The target was a cupin domain protein from Comamonadaceae.

Target sequence: MKSHANFNDFSTQAMDDGFDEIIKKEWAPNLVIEKHTHPFDARVQVATGQVKLTLATGAQTFEAGQGFFIPRGTEHAEQYGPNGATFWVARKS

Starting nanobody sequence: DVQLVESGGGLVQAGGSLRLSCAASGFTFSKYRMYWGRQAPGKGREWVSGISSRGNRTAYASSVKGRFTISRDNAKNTLYLQMNNLKPEDTALYYCARVEKIRGGTKDYWGQGTQVTVSS

The two are predicted to dock like this:
Amino acid sequence: MKSHANFNDFSTQAMDDGFDEIIKKEWAPNLVIEKHTHPFDARVQVATGQVKLTLATGAQTFEAGQGFFIPRGTEHAEQYGPNGATFWVARKS
Amino acid sequence: DVQLVESGGGLVQAGGSLRLSCAASGFTFSKYRMYWGRQAPGKGREWVSGISSRGNRTAYASSVKGRFTISRDNAKNTLYLQMNNLKPEDTALYYCARVEKIRGGTKDYWGQGTQVTVSS
Repeated sequence: MKSHANFNDFSTQAMDDGFDEIIKKEWAPNLVIEKHTHPFDARVQVATGQVKLTLATGAQTFEAGQGFFIPRGTEHAEQYGPNGATFWVARKS
Repeated sequence: DVQLVESGGGLVQAGGSLRLSCAASGFTFSKYRMYWGRQAPGKGREWVSGISSRGNRTAYASSVKGRFTISRDNAKNTLYLQMNNLKPEDTALYYCARVEKIRGGTKDYWGQGTQVTVSS
């Protein structure tokens, strides 16, 4: 997944790729979000901090500059690091 | 010279509407992606909404989706932002920007902005 230098580059590429909602999200230190799904596809780049993403296939930690994609209906859980995180998020319904 | 001139700002009560315009000159407007951004006092710049060069793809920040509509008229070299159901938190200097892809990212060209003030 391409790493974007700034939010505007992330947002522009996401719009070109058909995503229609763009968000900067901030997450609290050590926050745990239990297993859940979304009715939309989500493209994420971690701007600051880190998150451990848990899928049925396993868990992986993502740090600043890294990103991931969650297709709609995919169960996942999240655990945020001691400094929280800021995400750039694009959604496609 | 690239010029982007925003207009249509003003003072409006919460729940009201405004339509912003951005007049473009000095470049082939129809070839460029455009977006609206805003900056509230004491805050950083916030991306609000973007539109493809042809106008067939649009995207919105979550904070404005469902309330704001971006559009463009390539024959008039004008970008628009229709803002409905305005809230005090929408108070900001609004600016339009031309996006140019460069190696490693993008480069933005933007205007001076137009002030929107939403009173409660």

All structures and effects on binding below are a prediction model's presumably reasonable estimates, and none was measured.

## Round 1: G104→N

The mutation G104→N in the binder's CDR3 (numbered sequentially along the chain) left predicted binding unchanged. The glycine had only grazed target A5, and the asparagine found no lasting partner for its amide. The starting design remained the parent sequence, the best so far on which each round was built.

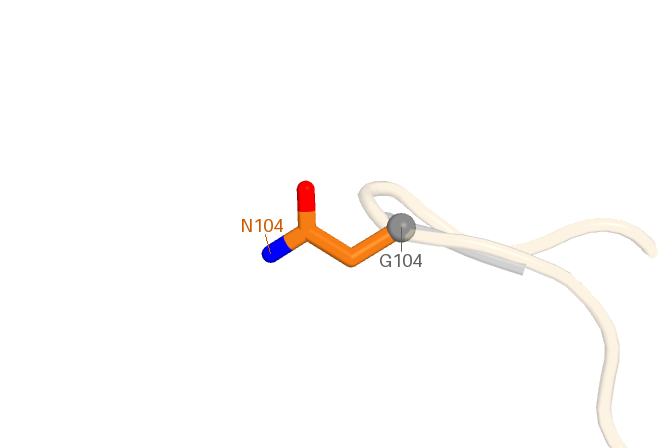
G104→N, with the old residue in gray and the new in orange; target residues, blue in the close-ups, are too distant to appear here. In every panel, a dashed line is a polar contact in that particular model; some don't hold up in repeat predictions, and the text doesn't count them.

## Round 2: R57→Q

In CDR2, R57→Q came out behind in the prediction and was dropped. The arginine had rested against target D16 at the end of a helix, whereas glutamine only brushed target M15, D16 and G18. Glutamine is shorter and neutral, so it probably suited this acidic stretch less well than a long, positively charged side chain.

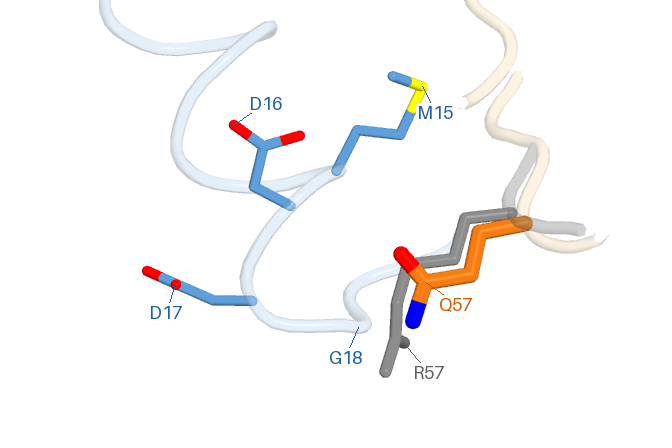
R57→Q beside target M15, D16, D17 and G18.

## Round 3: R57→M

Predicted binding was reduced by R57→M, and the parent sequence stayed. Where arginine had lain against target D16, the methionine variant could not be placed reliably, leaving no new contacts to interpret. Methionine keeps much of arginine's length and flexibility, which suggests that these alone could not replace the charged tip.

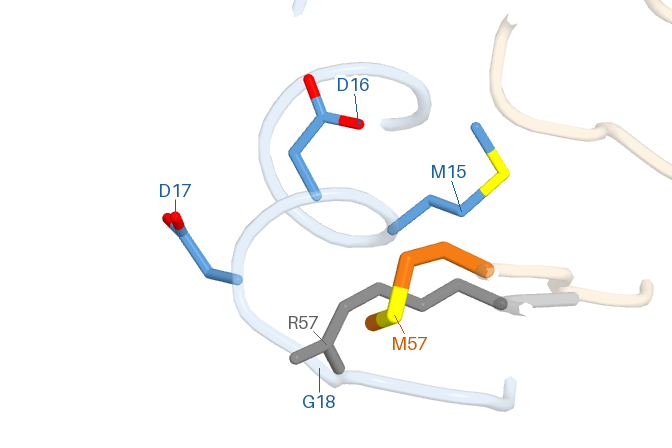
R57→M with target residues M15 through G18.

## Round 4: N56→D

The neighboring CDR2 mutation N56→D was computed to be neutral and was not kept. Neither side chain held a steady contact with the target. Binder R57 did lose its contact with target D16, at no evident cost, so that particular contact was probably not the whole reason arginine was preferred at 57.

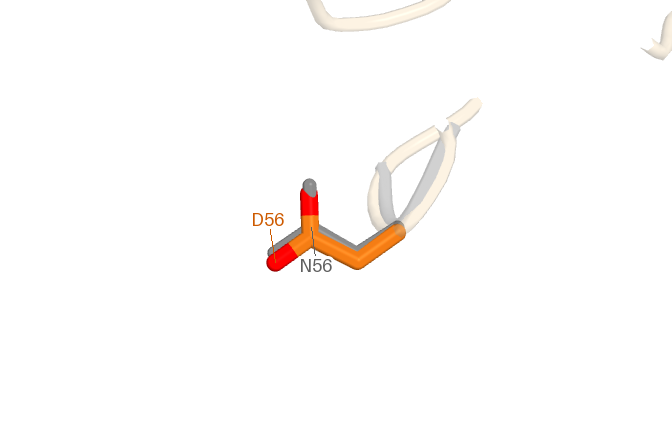
N56→D, with no target residue near enough to be drawn.

## Round 5: A59→V

With A59→V in CDR2, the modelled interface improved, and the variant became the parent sequence. Alanine had touched target M15 and D20. Valine kept both and also reached E21 and I22 on the target's strand, its extra methyl groups plausibly filling nonpolar space between helix and strand. Elsewhere, binder S62 gained a hydrogen bond to the backbone of target I22, and binder K101 gained a salt bridge to target D16.

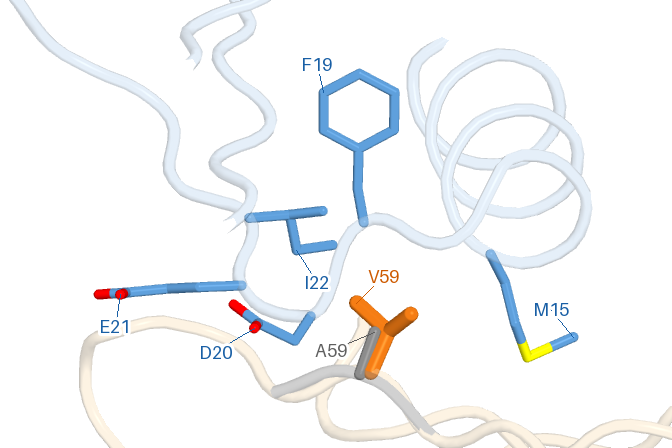
A59→V among target M15, F19, D20, E21 and I22.

## Round 6: K101→L

K101→L in CDR3 was computed to be strongly unfavorable and was discarded. The lysine had made a hydrogen bond to target Q13 and a salt bridge to target D16. Leucine's side chain can do neither, and the model found no dependable binding arrangement for the variant. This polar part of the helix appeared to favor a charged hydrogen-bond donor over a hydrocarbon.

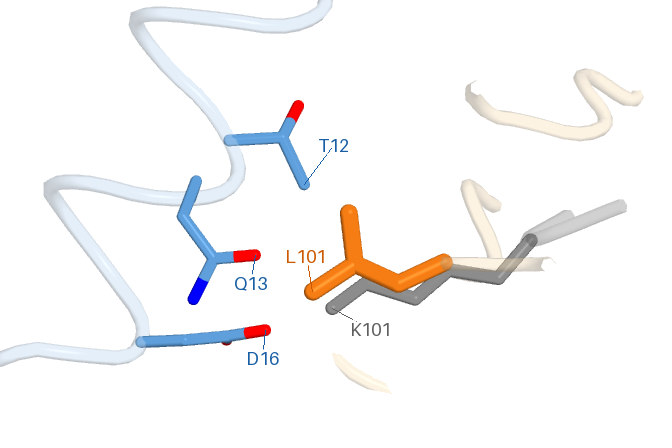
K101→L next to target T12, Q13 and D16.

## Round 7: R33→K, S52→D, R57→G

Combining R33→K in CDR1 with S52→D and R57→G in CDR2 put the design far behind in the prediction, and none was retained. In the parent sequence, R33 had lain against target M15 and D16 and formed a salt bridge with the latter. Binder R57 had also contacted M15, while S52 only skimmed it.

The variant's position on the target was uncertain. Shortening one basic side chain, removing another and adding an acid near an acidic surface could each have hurt, but their shares could not be separated.

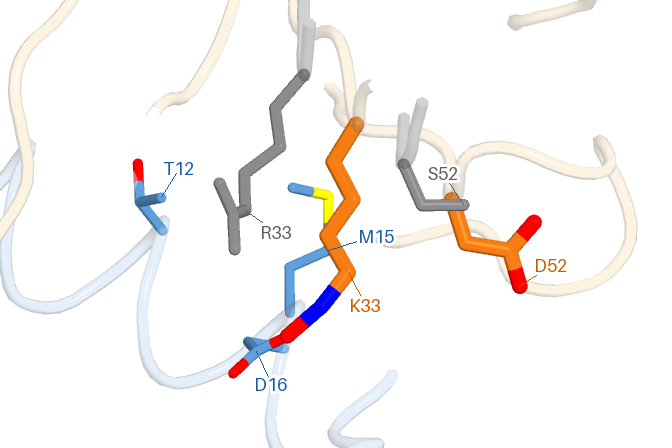
R33→K and S52→D with target T12, M15 and D16.

## Round 8: V99→Y

Predicted binding was improved by V99→Y in CDR3, which joined V59 in the parent sequence. Valine had scarcely reached target T12. The larger tyrosine lay against target D9 and T12 and hydrogen-bonded to D9, a likely source of the gain.

Nearby contacts shifted too. Binder R33 picked up packing with target T12, as did binder Y35 with target N8. Binder K101 exchanged its bonds to target Q13 and D16 for a salt bridge to D9, and binder S62 lost the hydrogen bond gained in round 5.

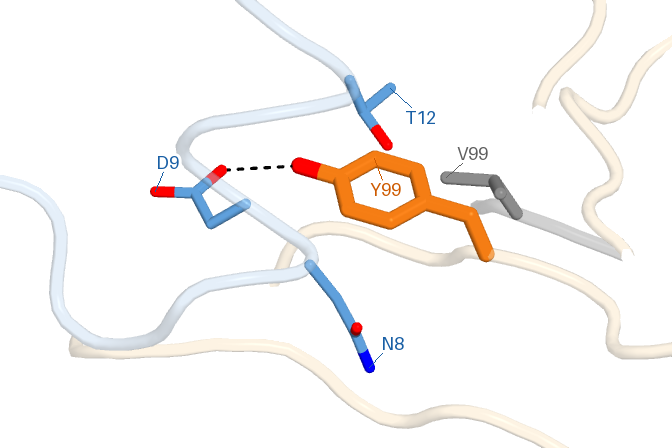
V99→Y alongside target N8, D9 and T12.

## Round 9: R33→Y, T58→A, K101→Y

The modelled interface deteriorated sharply under R33→Y, T58→A and K101→Y, one mutation in each CDR, so the parent sequence stood. Binder R33 and K101 had formed salt bridges with target D16 and D9, respectively, while T58 had made only glancing contact with target M15, F19 and D20. No trustworthy complex emerged for the variant. Losing both salt bridges is a reasonable explanation, consistent with round 6, although no mutation was isolated.

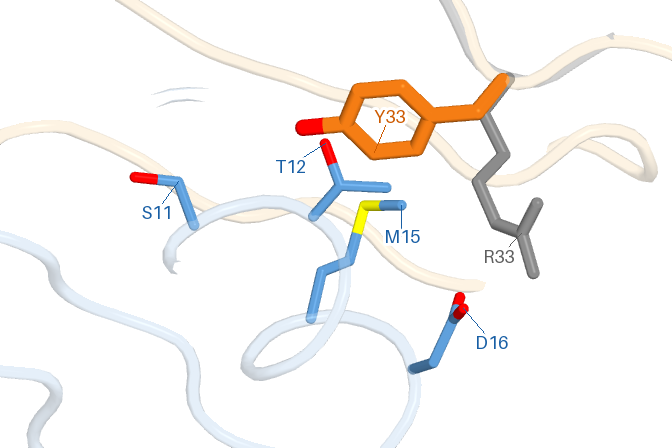
R33→Y, with the variant laid onto the parent sequence's pose, near target S11, T12, M15 and D16.

## Round 10: R33→A, N56→D, Y99→T

A variant carrying R33→A, N56→D and Y99→T was far inferior by the score and was set aside. It removed the arginine that paired with target D16 and the tyrosine that met target D9 and T12, and its placement was too uncertain to show new contacts. N56→D had been neutral alone in an earlier parent sequence, which casts suspicion on the other two mutations or on the combination.

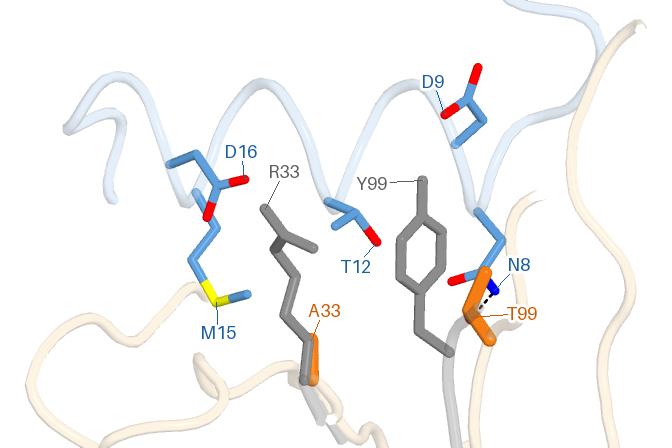
Y99→T and R33→A with target N8, D9, T12, M15 and D16.

## Round 11: Y35→I

At the end of CDR1, Y35→I was computed to be unfavorable, and tyrosine stayed. Tyrosine had both pressed against target N8 and hydrogen-bonded to it. Isoleucine still touched N8 but had no polar group to offer its amide, so the missing hydrogen bond was the likeliest cause.

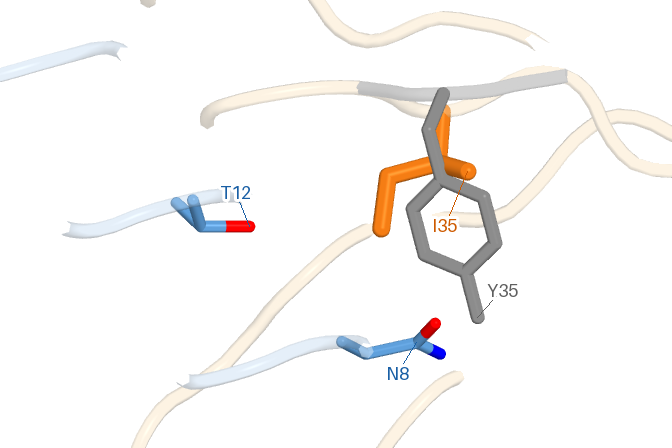
Y35→I facing target N8 and T12.

## Round 12: V59→L

V59→L came out level in the prediction, leaving the parent sequence as it was. Leucine kept valine's contacts with target M15, D20, E21 and I22 and extended to S11 on the helix. The site evidently had room for a longer aliphatic side chain, but valine may already have supplied most of the benefit over alanine.

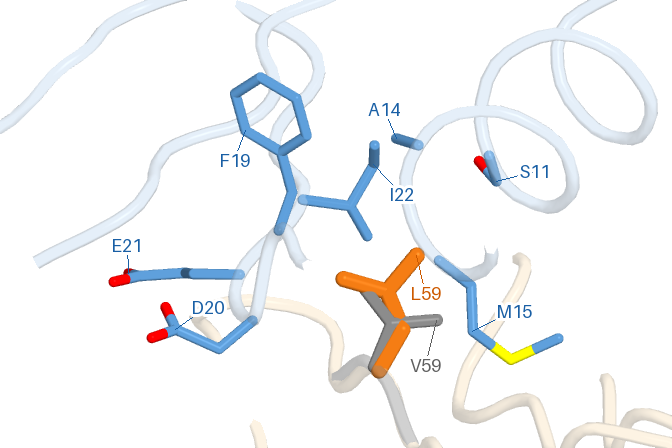
V59→L amid target S11, A14, M15 and F19 through I22.

## Round 13: R57→I

Predicted binding was greatly reduced by R57→I, which was not carried forward. Arginine had lain along target M15 and D16, and with isoleucine the model could not settle on how the binder sat. Like glutamine and methionine, isoleucine lacks the positive charge that seemed to suit this region. Its stiffer, β-branched shape may have added to the penalty, though the parent sequence had also changed since those rounds.

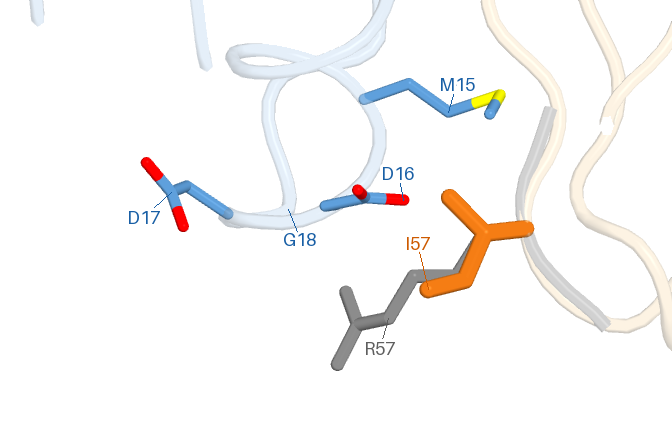
R57→I, with the variant superimposed on the parent sequence's pose, beside target M15, D16, D17 and G18.

## Round 14: T58→I, V59→L, Y99→V

Together, T58→I, V59→L and the reversion Y99→V came out ahead in the prediction and formed the new parent sequence. Binder I58 touched target M15, F19 and D20 as lightly as threonine had. L59 added target S11 and F19 to valine's contacts, while V99 gave up the hydrogen bond to target D9 and only grazed T12.

Binder K101 regained its bonds to target Q13 and D16, and binder R57 traded contact with target D16 for G18. Binder R33 and Y35 lost their packing against target T12 and N8, respectively. Fuller nonpolar contact at 59 may have helped, but V59→L alone had been neutral, so the gain could be credited only to the combination.

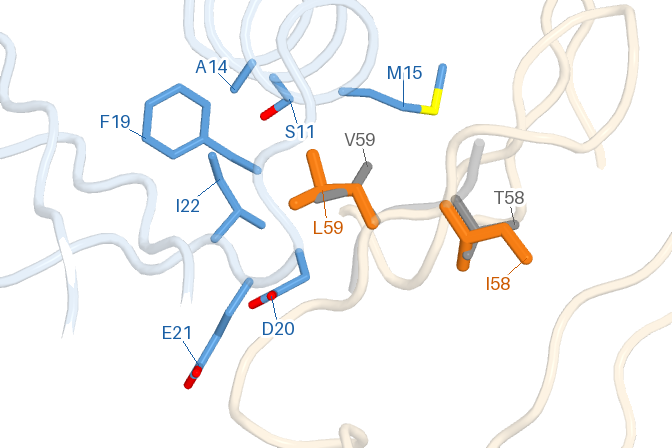
V59→L and T58→I with target S11, A14, M15 and F19 through I22.

## Round 15: G50→F

G50→F, at the start of CDR2, fell far behind in the prediction and was dropped. The glycine had been just within reach of target M15, and the phenylalanine variant yielded no reliable arrangement of the two chains. A bulky ring probably had too little room so near the target's helix.

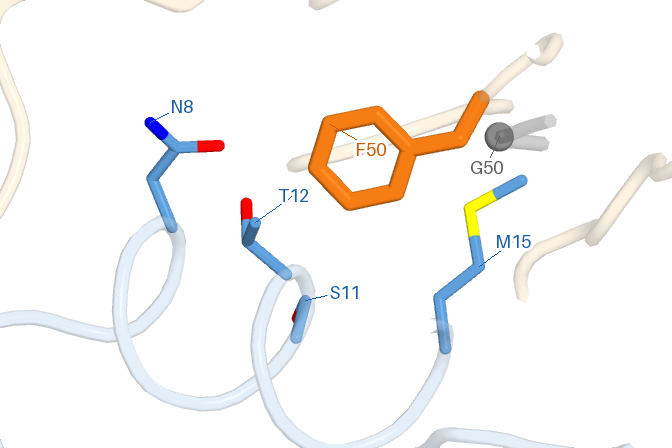
G50→F near target N8, S11, T12 and M15.

## Round 16: I58→V, L59→V, D108→N

With I58→V and L59→V in CDR2 and D108→N in CDR3, the modelled interface deteriorated severely, and the parent sequence was retained. Binder V58 lost a faint contact with target M15, V59 no longer reached target S11 or F19, and R57 shifted from target G18 back to D16. Binder N108 kept the hydrogen bond to target N8 that aspartate had made. These modest contact changes did not explain so large a drop, and the effect of the smaller side chains could not be separated from that of the lost charge.

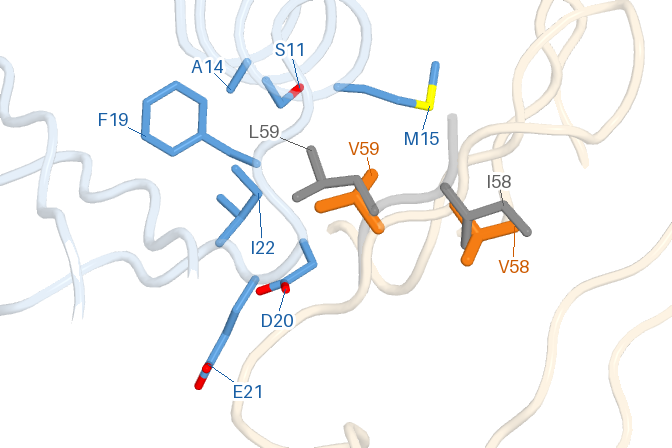
L59→V and I58→V beside target S11, A14, M15 and F19 through I22.

## The resulting design

The best design was that of round 14. It was far superior to the start by the score, had a confidently predicted interface, and differed only by T58→I and A59→L.

Final sequence: DVQLVESGGGLVQAGGSLRLSCAASGFTFSKYRMYWGRQAPGKGREWVSGISSRGNRILYASSVKGRFTISRDNAKNTLYLQMNNLKPEDTALYYCARVEKIRGGTKDYWGQGTQVTVSS

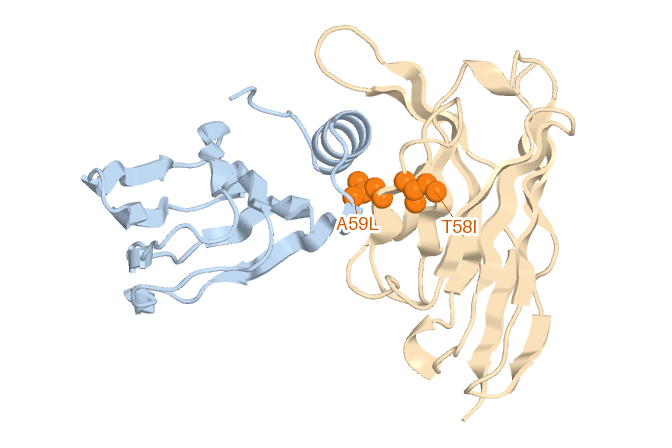
The whole final complex, with the target in pale blue, the binder in pale orange and the side chains changed from the start as orange spheres.

## What this target wants from a binder

The predictions favored a medium-sized aliphatic side chain at binder position 59, between M15 on the target's helix and D20 to I22 on its strand. Valine surpassed alanine, and leucine did best in the company of I58 and V99. Tyrosine at 99 helped in one background but was dispensable.

Along the helix, the predictions favored basic and hydrogen-bonding side chains. Binder R33 and K101 paired with target D16, K101 also bonded to Q13, and R57 lay by target M15 and G18. Binder Y35 and D108 both hydrogen-bonded to target N8. Single mutations supported Y35, R57 and K101, whereas R33 and D108 were changed only in combinations.

The binder's framework carried much of the remaining modelled interface and was never mutated. Its aromatic W47 covered target F7, S11 and I22, the backbones of Y60 and S62 paired with the target's strand, and K65 formed salt bridges with target D20 and E21.

The predictions argued against neutral replacements for binder R57 or K101, a nonpolar side chain at 35 and a large ring at 50. The mutations tried at 56 and 104, which had little or no contact with the target, offered no computed gain.